# Shaping an antibody against a tetratricopeptide repeat protein

The target is a tetratricopeptide repeat protein from a candidate bacterial phylum. Its binding site spans several helices and adjoining loops, mixing hydrophobic and charged side chains.

Target sequence: MGLVFLLLLATLACSQKKSAQDYFNEGAKCFEKGEFDRAIEFYNKGIAQAPGSAVGYNLLGMAYRFKFNQSGKKEWRDKEIESFKKSIELEPDFVPALVNLGATFYYSGDKKKAASYFKHALEVMPNHPEAEQLKKMIVEGSEE

Starting antibody Fv: VH: EVQLVQSGAEVKKPGESLKISCKGSGYIFTGQSIHWVRQAPGQRLEWMGSIFFELDVEAYNQKFKDRFVFSLDTSVSTAYLQISSLKAEDTAVYYCARLFNFAFVYWGQGTTVTVSS VL: DIQMTQSPSSVSASVGDRVTITCSASQGGKYVYNWYQQKPGKAPKLLIYHASILKSGVPSRFSGSGSGTDFTLTISSLQPEDFATYYCQYYTSNGDTFGGGTKLEIK

Predicted starting complex, target first:
């Protein structure tokens, strides 16, 4: 005999959505463990809920950088650059993204373009704790 | 996982010198910079400066530029803090830390330095 | 020069209380604020970076918020293990990068 038709209201199941902050935190946990594909997945979910987050795009760019470091594939480098550029587009004076994108160009061999981003970072934050190394990199880009 | 292991506690007299080591191991997520942070008894944390591996560039907080020297030995993944002409006011705990994307994510356990007559 | 003010310098609270610590800079910018916890005799531990990103392993009762010149660290339900000194971090022209600290005492 079928006794029970007390159907659970499974409709309440996953109604509690994670916030953008929750996704960024989950992504950061994955990133810290070297699980960069999962970090990227979570960061993209966070960005989908908070598309104006310069911090989110900077986190995403860092994850793509580590994917590139693992494989050397140009596709990851392109996504890294795109992510940092989007972060800067959202917040033009966001020093972390300026320094990150500058570093990407510097280590990719475009020291002149790197110098432009480093100069911008130092205009916003002349007391940057790594200012002396950035100044040296700027000089190198001027001499190309 | 990144670890920073510092040399042991030091008891010194004024005028002496010392050299603190900070040996790194494990994965490094980004940049190769090591930062030094001082904490005198009962006081706040003070950033002393940094050294950057790739360019061998040192930057000092203006307060610490005279008697404090940072150095590296990359062959053994070790950073050093040398303090010369020790003064009683140098009594503190000295930490090394790695900066990753503007945050000190990894810290050494600290080296306690006591300078007294 | 950018000046940093961390307040309060100390706070005494009960288990279960909500605690808020503030860090303010004299000038705004797109600087990154970080929060550290330090227990007696231990190295500082990163809690929050980029104003709001929770470091892995840090309990979810910790949160950070704010922008511009004003940033907060909140503990939503204080636990006995949260007894510590808390530092914000902000970069200044003279190399000072840490606030003065907030000593949180339970009870």
């Amino acid at each position: 005999m079928g006794l029970v038709f007390l159907l659970l209201l499974a409709t309440l199941a996953c109604s509690q959505k994670k916030s953008a902050q929750d996704y960024f935190n989950e992504g950061a946990k994955c990133f810290e463990k070297g699980e960069f594909d999962r970090a990227i997945e979570f960061y993209n979910k966070g960005i989908a809920q908070a598309p104006g987050s310069a911090v989110g795009y900077n986190l995403l760019g860092m994850a793509y950088r580590f994917k590139f470091n693992q494989s050397g594939k140009k596709e990851w480098r392109d996504k890294e650059i795109e992510s940092f550029k989007k972060s800067i587009e959202l917040e033009p004076d966001f020093v972390p993204a300026l320094v990150n994108l500058g570093a990407t160009f510097y280590y990719s061999g475009d020291k002149k373009k790197a110098a432009s981003y480093f100069k911008h970072a130092l205009e916003v934050m002349p007391n940057h704790p790594e200012a002396e190394q950035l100044k040296k990199m700027i000089v190198e880009g001027s001499e190309e | 996982e990144v670890q920073l292991v510092q040399s042991g506690a030091e008891v010194k007299k004024p005028g002496e010198s010392l050299k603190i080591s900070c040996k790194g191991s494990g994965y490094i997520f980004t940049g190769q910079s090591i930062h030094w942070v001082r904490q005198a008894p009962g006081q706040r944390l003070e950033w002393m400066g940094s050294i950057f591996f790739e360019l061998d560039v040192e930057a000092y907080n203006q307060k610490f530029k005279d008697r404090f020297v940072f150095s590296l030995d990359t062959s053994v993944s070790t950073a050093y803090l040398q303090i010369s002409s020790l003064k009683a006011e140098d009594t503190a705990v000295y930490y090394c830390a790695r900066l990753f994307n503007f945050a000190f994510v990894y810290w050494g356990q600290g080296t306690t330095v006591t300078v007294s007559s | 020069d950018i000046q940093m003010t961390q307040s309060p310098s100390s706070v005494s609270a009960s288990v279960g209380d909500r605690v808020t610590i503030t860090c303010s800079a004299s000038q705004g910018g797109k600087y990154v604020y970080n929060w550290y916890q330090q227990k007696p005799g231990k190295a500082p531990k990163l809690l929050i970076y980029h104003a709001s990103i929770l470091k892995s392993g840090v309990p979810s009762r910790f949160s950070g918020s704010g922008s511009g010149t004003d940033f907060t660290l909140t503990i939503s339900s204080l636990q006995p293990e949260d007894f510590a000194t808390y530092y914000c971090q902000y970069y200044t022209s003279n190399g000072d990068t840490f606030g003065g600290g907030t000593k949180l005492e339970i009870k």

All structures and binding effects here are computed, and however plausible, none has been measured. Each chain is numbered sequentially, and antibody residues are marked heavy or light. Every candidate is built from and compared with the baseline, the best design so far.

## Light H50N and light S56I

In CDR-L2, light H50 touches target V55, while light S56 meets target K29 and hydrogen-bonds to E32 through its backbone. What happens with asparagine and isoleucine in their places?

The pair is predicted to be severely damaging. No reliable binding geometry emerges, so the responsible mutation is unclear.

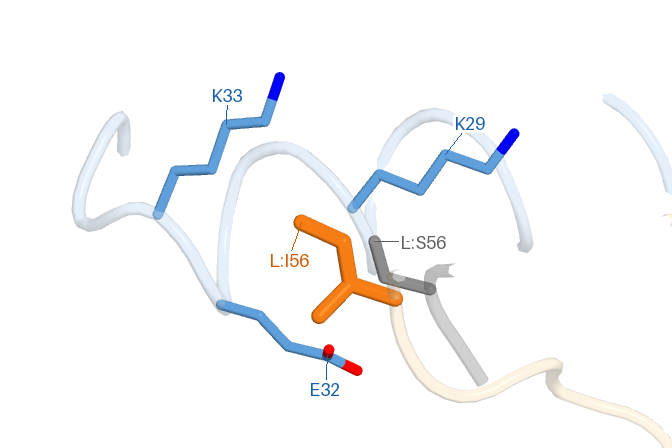
Light S56I is shown near target K29, E32 and K33, with the old side chain gray, the new one orange and target residues blue. Here and below, any dashes link polar atoms that lie close in one sampled model; the description keeps to bonds found in a majority of the models.

## Heavy T30Y and heavy N101V

Heavy T30 has no lasting contact, and heavy N101, in CDR-H3, grazes target N58, M62 and N100. Do more hydrophobic side chains suit them?

This candidate is far less likely to bind, by the model, and cannot be placed with confidence. Valine may be a poor neighbour for the target's polar asparagines.

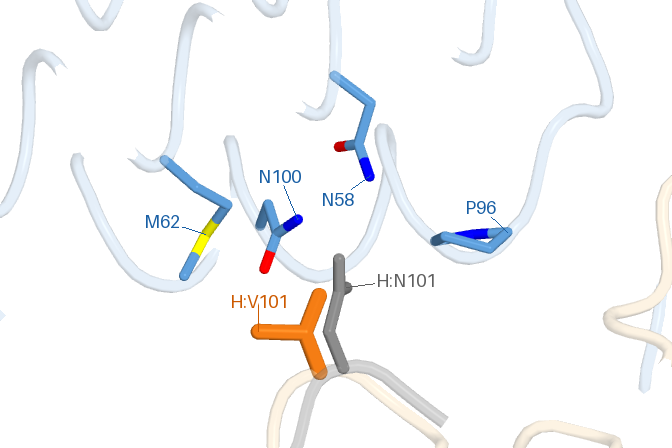
Heavy N101V, laid onto the earlier design's pose, is shown with target N58, M62, P96 and N100.

## Heavy T30D and heavy L99Y

Heavy T30 lies clear of the target, while heavy L99 rests against target E130. How do aspartate and tyrosine fare?

They make a better predicted binder, the new baseline. Heavy D30 stays out of contact, but heavy Y99 spreads across target H128, P129 and E130. The ring's broader coverage of this loop probably helps, though the mutations are not tested separately.

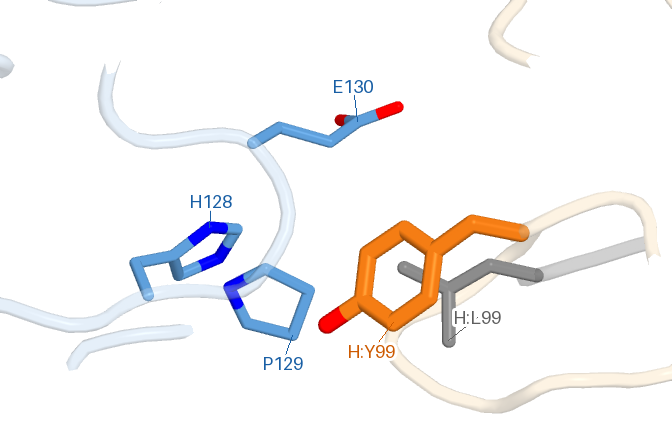
Heavy L99Y is shown with target H128, P129 and E130.

## Heavy F29S and light K30H

Heavy F29 lies against target F66, and light K30 forms a salt bridge with target D93. What follows from serine and histidine here?

Predicted binding is poorer. Light H30 hydrogen-bonds to target E91, but the salt bridge and aromatic contact vanish, as does light Y31's hold on target V124. These losses plausibly outweigh the new bond.

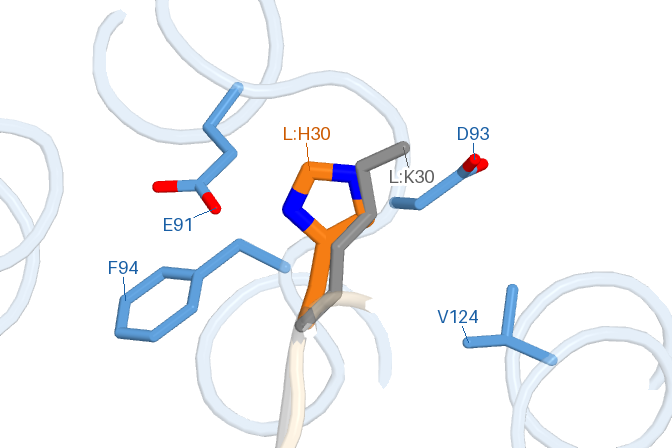
Light K30H is shown with target E91, D93, F94 and V124.

## Heavy F52H and light Y91H

Heavy F52 touches target E130 and Q133, and light Y91 covers target M125 and P129. What does histidine do at both positions?

The pair is predicted to be tolerated, without displacing the baseline. Heavy H52 retains Q133, and light H91 retains M125 and P129, so smaller rings seem adequate here.

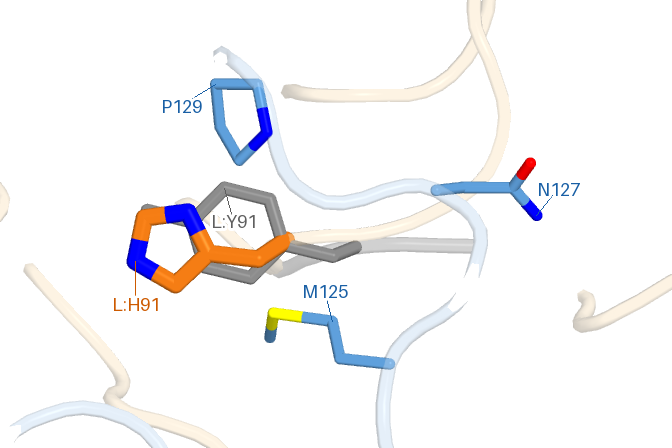
Light Y91H is shown with target M125, N127 and P129.

## Heavy Y99I and light Y31W

Heavy Y99 spans target H128 to E130. Light Y31 touches target V124 and M125 and hydrogen-bonds to V124's backbone. How do isoleucine and tryptophan compare?

The model rates this candidate less likely to bind. Heavy I99 reaches only P129, and light W31 only M125. Reduced loop coverage and the lost hydrogen bond may both contribute.

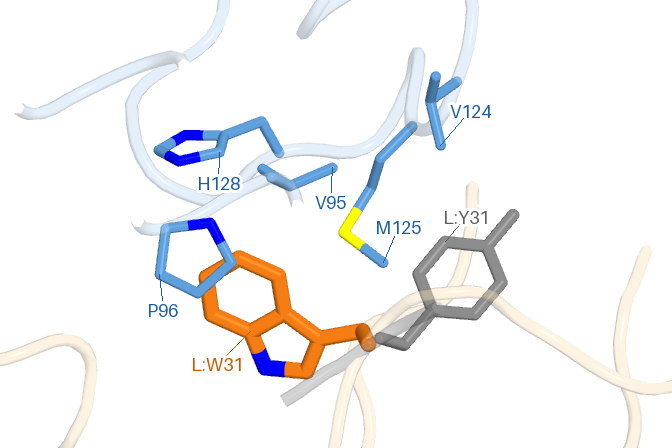
Light Y31W is shown with target V95, P96, V124, M125 and H128.

## Heavy A59V, heavy F100L, light L54P and light K55R

Heavy A59 touches target E132, and heavy F100 meets target M62 and F66. Light L54's backbone bonds to target N25, while light K55 pairs with target E32. What comes of changing all four?

The result is a much poorer predicted binder, with no trustworthy arrangement. Proline lacks a backbone NH and leucine an aromatic face, but neither can be singled out.

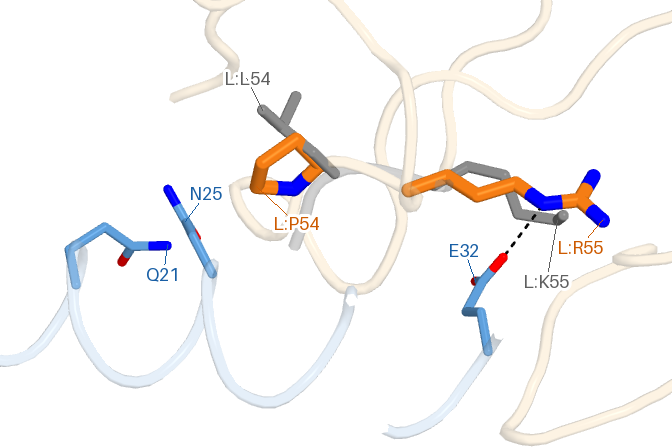
Light L54P and K55R are shown with target Q21, N25 and E32.

## Light Y31I and light L54E

Light Y31 engages target V124 and M125, and light L54 bonds to target N25. How does the interface respond to isoleucine and glutamate?

These mutations are predicted to be damaging. Light E54 keeps the backbone bond, whereas light I31 loses steady contact altogether, making it the likelier cause.

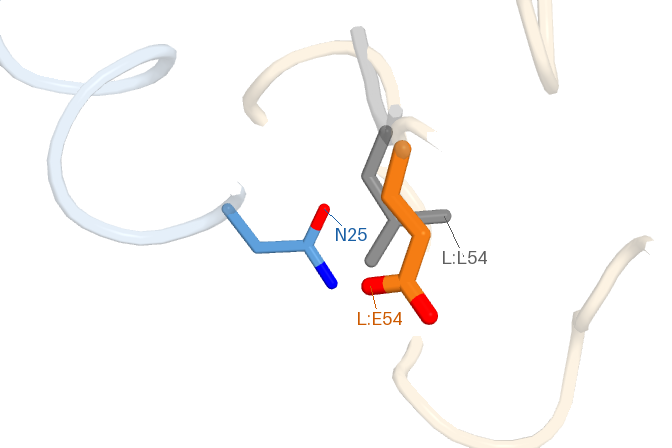
Light L54E is shown with target N25.

## Light Y31N and light Y91W

Both tyrosines touch target M125, with light Y31 also holding V124 and light Y91 reaching P129. What if one shrinks and the other grows?

Predicted binding is about unchanged, and the baseline stays. Light W91 keeps its partners, while light N31 meets target V55 and F94 instead. These new contacts may compensate, suggesting that the V124 bond is replaceable.

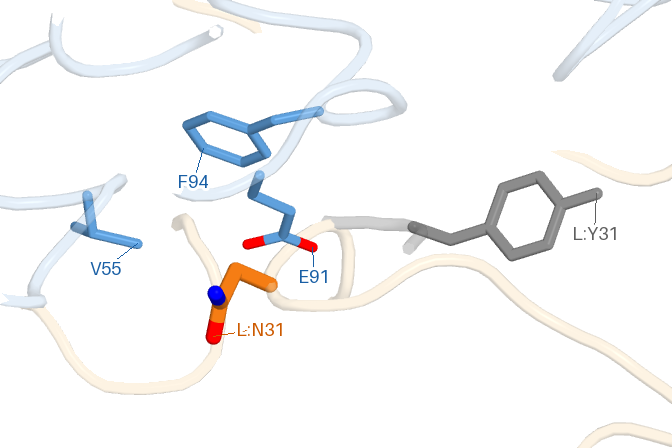
Light Y31N is shown with target V55, E91 and F94, the old binder laid onto the new pose.

## Heavy F29Y and light S52R

Heavy F29 contacts target F66, while light S52 hydrogen-bonds to target Q21 through backbone and side chain. What do larger replacements bring?

They yield a poorer predicted binder. Heavy Y29 loses F66, and light R52 leans against Q21 with only its backbone bond intact. Since serine also loses F66, heavy position 29 may prefer a nonpolar ring.

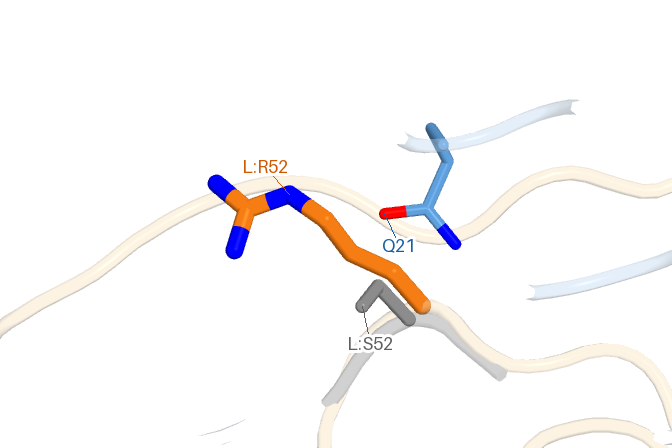
Light S52R is shown with target Q21.

## Heavy N101D and light K55R

Heavy N101 brushes target M62, and light K55 forms a salt bridge with target E32. Do these conservative swaps matter?

Together they are predicted to be advantageous and become the baseline. Heavy D101 hydrogen-bonds to target N100, and light R55 preserves the bridge. Carboxylates accept hydrogen bonds well, which may explain the gain, although arginine could share the credit.

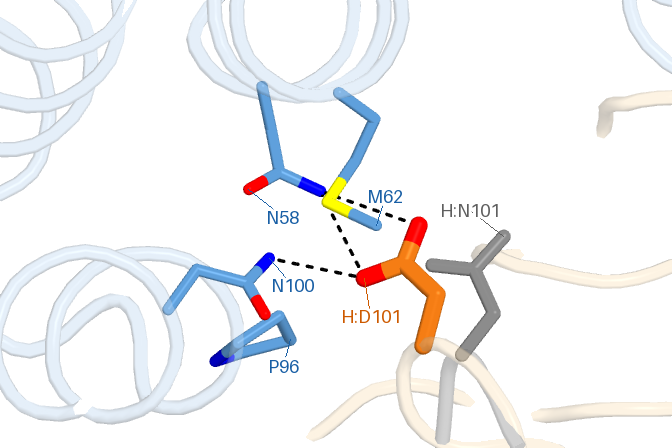
Heavy N101D is shown with target N58, M62, P96 and N100.

## Heavy F52L, heavy E58D, light S52E and light Y91H

Heavy F52 now touches target Q133 and M137, while heavy E58 has no regular partner. Light S52 bonds to target Q21, and light Y91 covers target M125 and P129. How does this combination fare?

Binding is much less likely, by the model. The antibody shifts: heavy L52 loses M137, light H91 trades M125 for N127, and light E52 lacks serine's side-chain bond. Heavy D58 only skims target E132. Light Y91H was tolerated earlier, so the other mutations or their combination seem likelier causes.

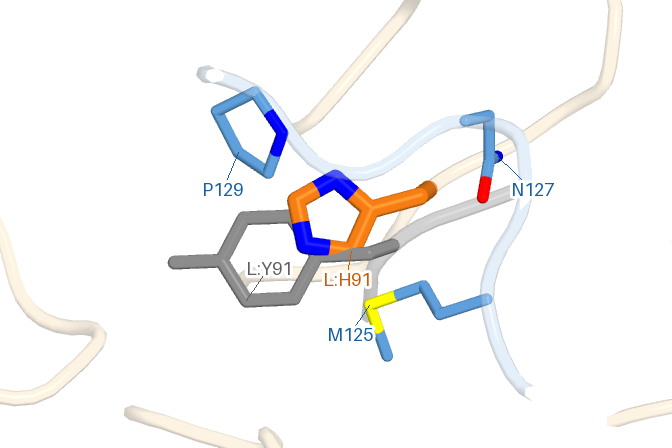
Light Y91H is shown with target M125, N127 and P129.

## Heavy F100N and light S93G

Heavy F100 nestles against target F31, M62 and F66, while light S93 grazes target N127. What do asparagine and glycine do?

The predicted damage is large. Light G93 gains a backbone bond to N127, but heavy N100 leaves the hydrophobic patch, and heavy F102 loses target V95, M125 and H128. A small polar amide probably cannot anchor CDR-H3 there.

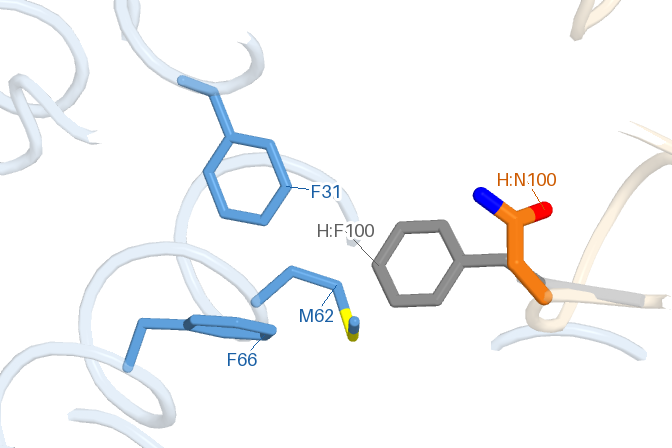
Heavy F100N is shown with target F31, M62 and F66.

## Heavy F52H and light R55Q

Heavy F52 meets target Q133 and M137, and light R55 pairs with target E32. What is the effect of histidine and neutral glutamine?

This is a far poorer predicted binder. Heavy H52 loses M137, and light Q55 scarcely reaches E32. Because heavy F52H was tolerated in another setting, the broken salt bridge is the stronger suspect.

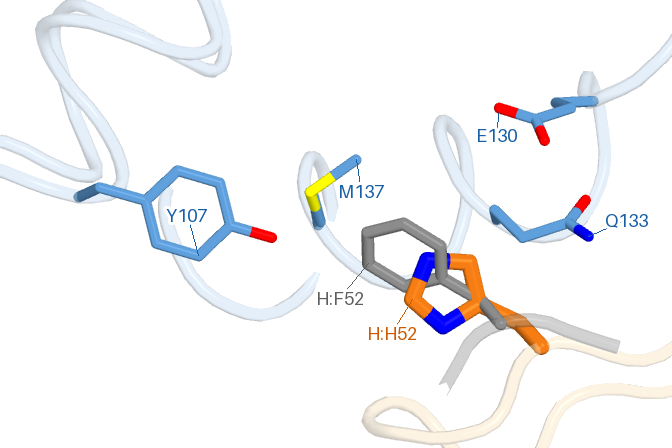
Heavy F52H is shown with target Y107, E130, Q133 and M137.

## Heavy I28P, light V32T, light S52A and light N94S

Heavy I28 has no lasting contact, light V32 touches target P96, light S52 bonds to target Q21, and light N94 skims target N127. What do these substitutions achieve?

The candidate is more likely to bind, by the model, and becomes the baseline. Heavy P28 remains out of contact, light T32 and S94 only brush their partners, and light A52 keeps just the backbone bond. The contacts do not explain the gain, but serine's hydroxyl appears dispensable.

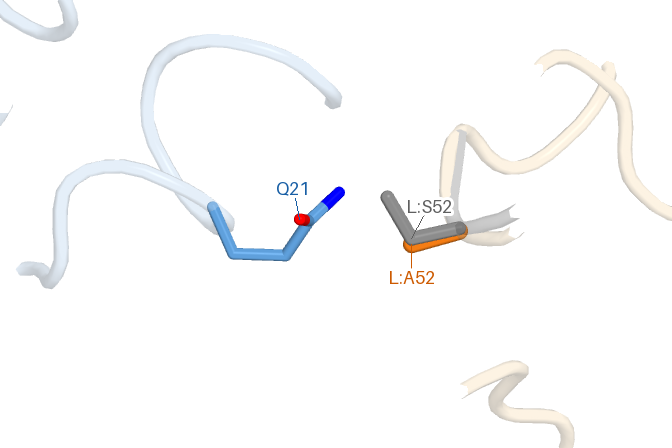
Light S52A is shown with target Q21.

## What this target wants

The best design, a far better predicted binder than the start, carries heavy I28P, T30D, L99Y and N101D with light V32T, S52A, K55R and N94S.

Final sequence: VH: EVQLVQSGAEVKKPGESLKISCKGSGYPFDGQSIHWVRQAPGQRLEWMGSIFFELDVEAYNQKFKDRFVFSLDTSVSTAYLQISSLKAEDTAVYYCARYFDFAFVYWGQGTTVTVSS VL: DIQMTQSPSSVSASVGDRVTITCSASQGGKYTYNWYQQKPGKAPKLLIYHAAILRSGVPSRFSGSGSGTDFTLTISSLQPEDFATYYCQYYTSSGDTFGGGTKLEIK

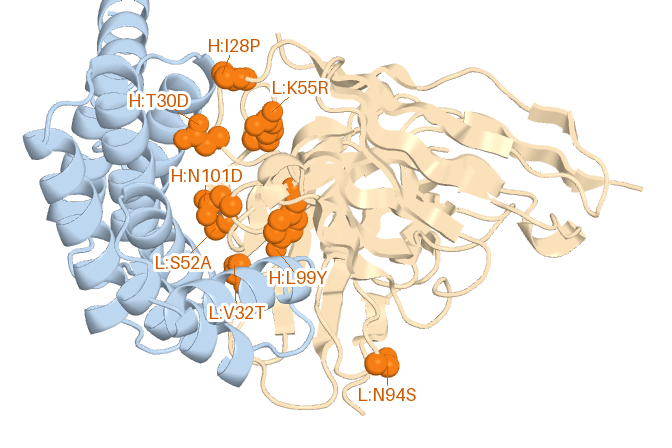
The final complex is shown with the target pale blue, the binder pale orange and side chains differing from the start as orange spheres.

The predictions favor a CDR-H3 with tyrosine at heavy 99 across the target's H128–E130 loop, phenylalanine at heavy 100 against target F31, M62 and F66, and aspartate at heavy 101 bonding to target N58 and N100. Heavy F29 and F102 add hydrophobic contact.

In the light chain, they favor positive charges at 30 and 55, facing target D93 and E32, a small residue at 52 and a ring at 91. Tyrosine suits light 31, although asparagine is tolerated alongside light W91.

Avoid stripping aromatic contacts from CDR-H3, neutralizing the salt bridges or placing long charged side chains at light 52. These preferences remain inferences, since every candidate combines mutations.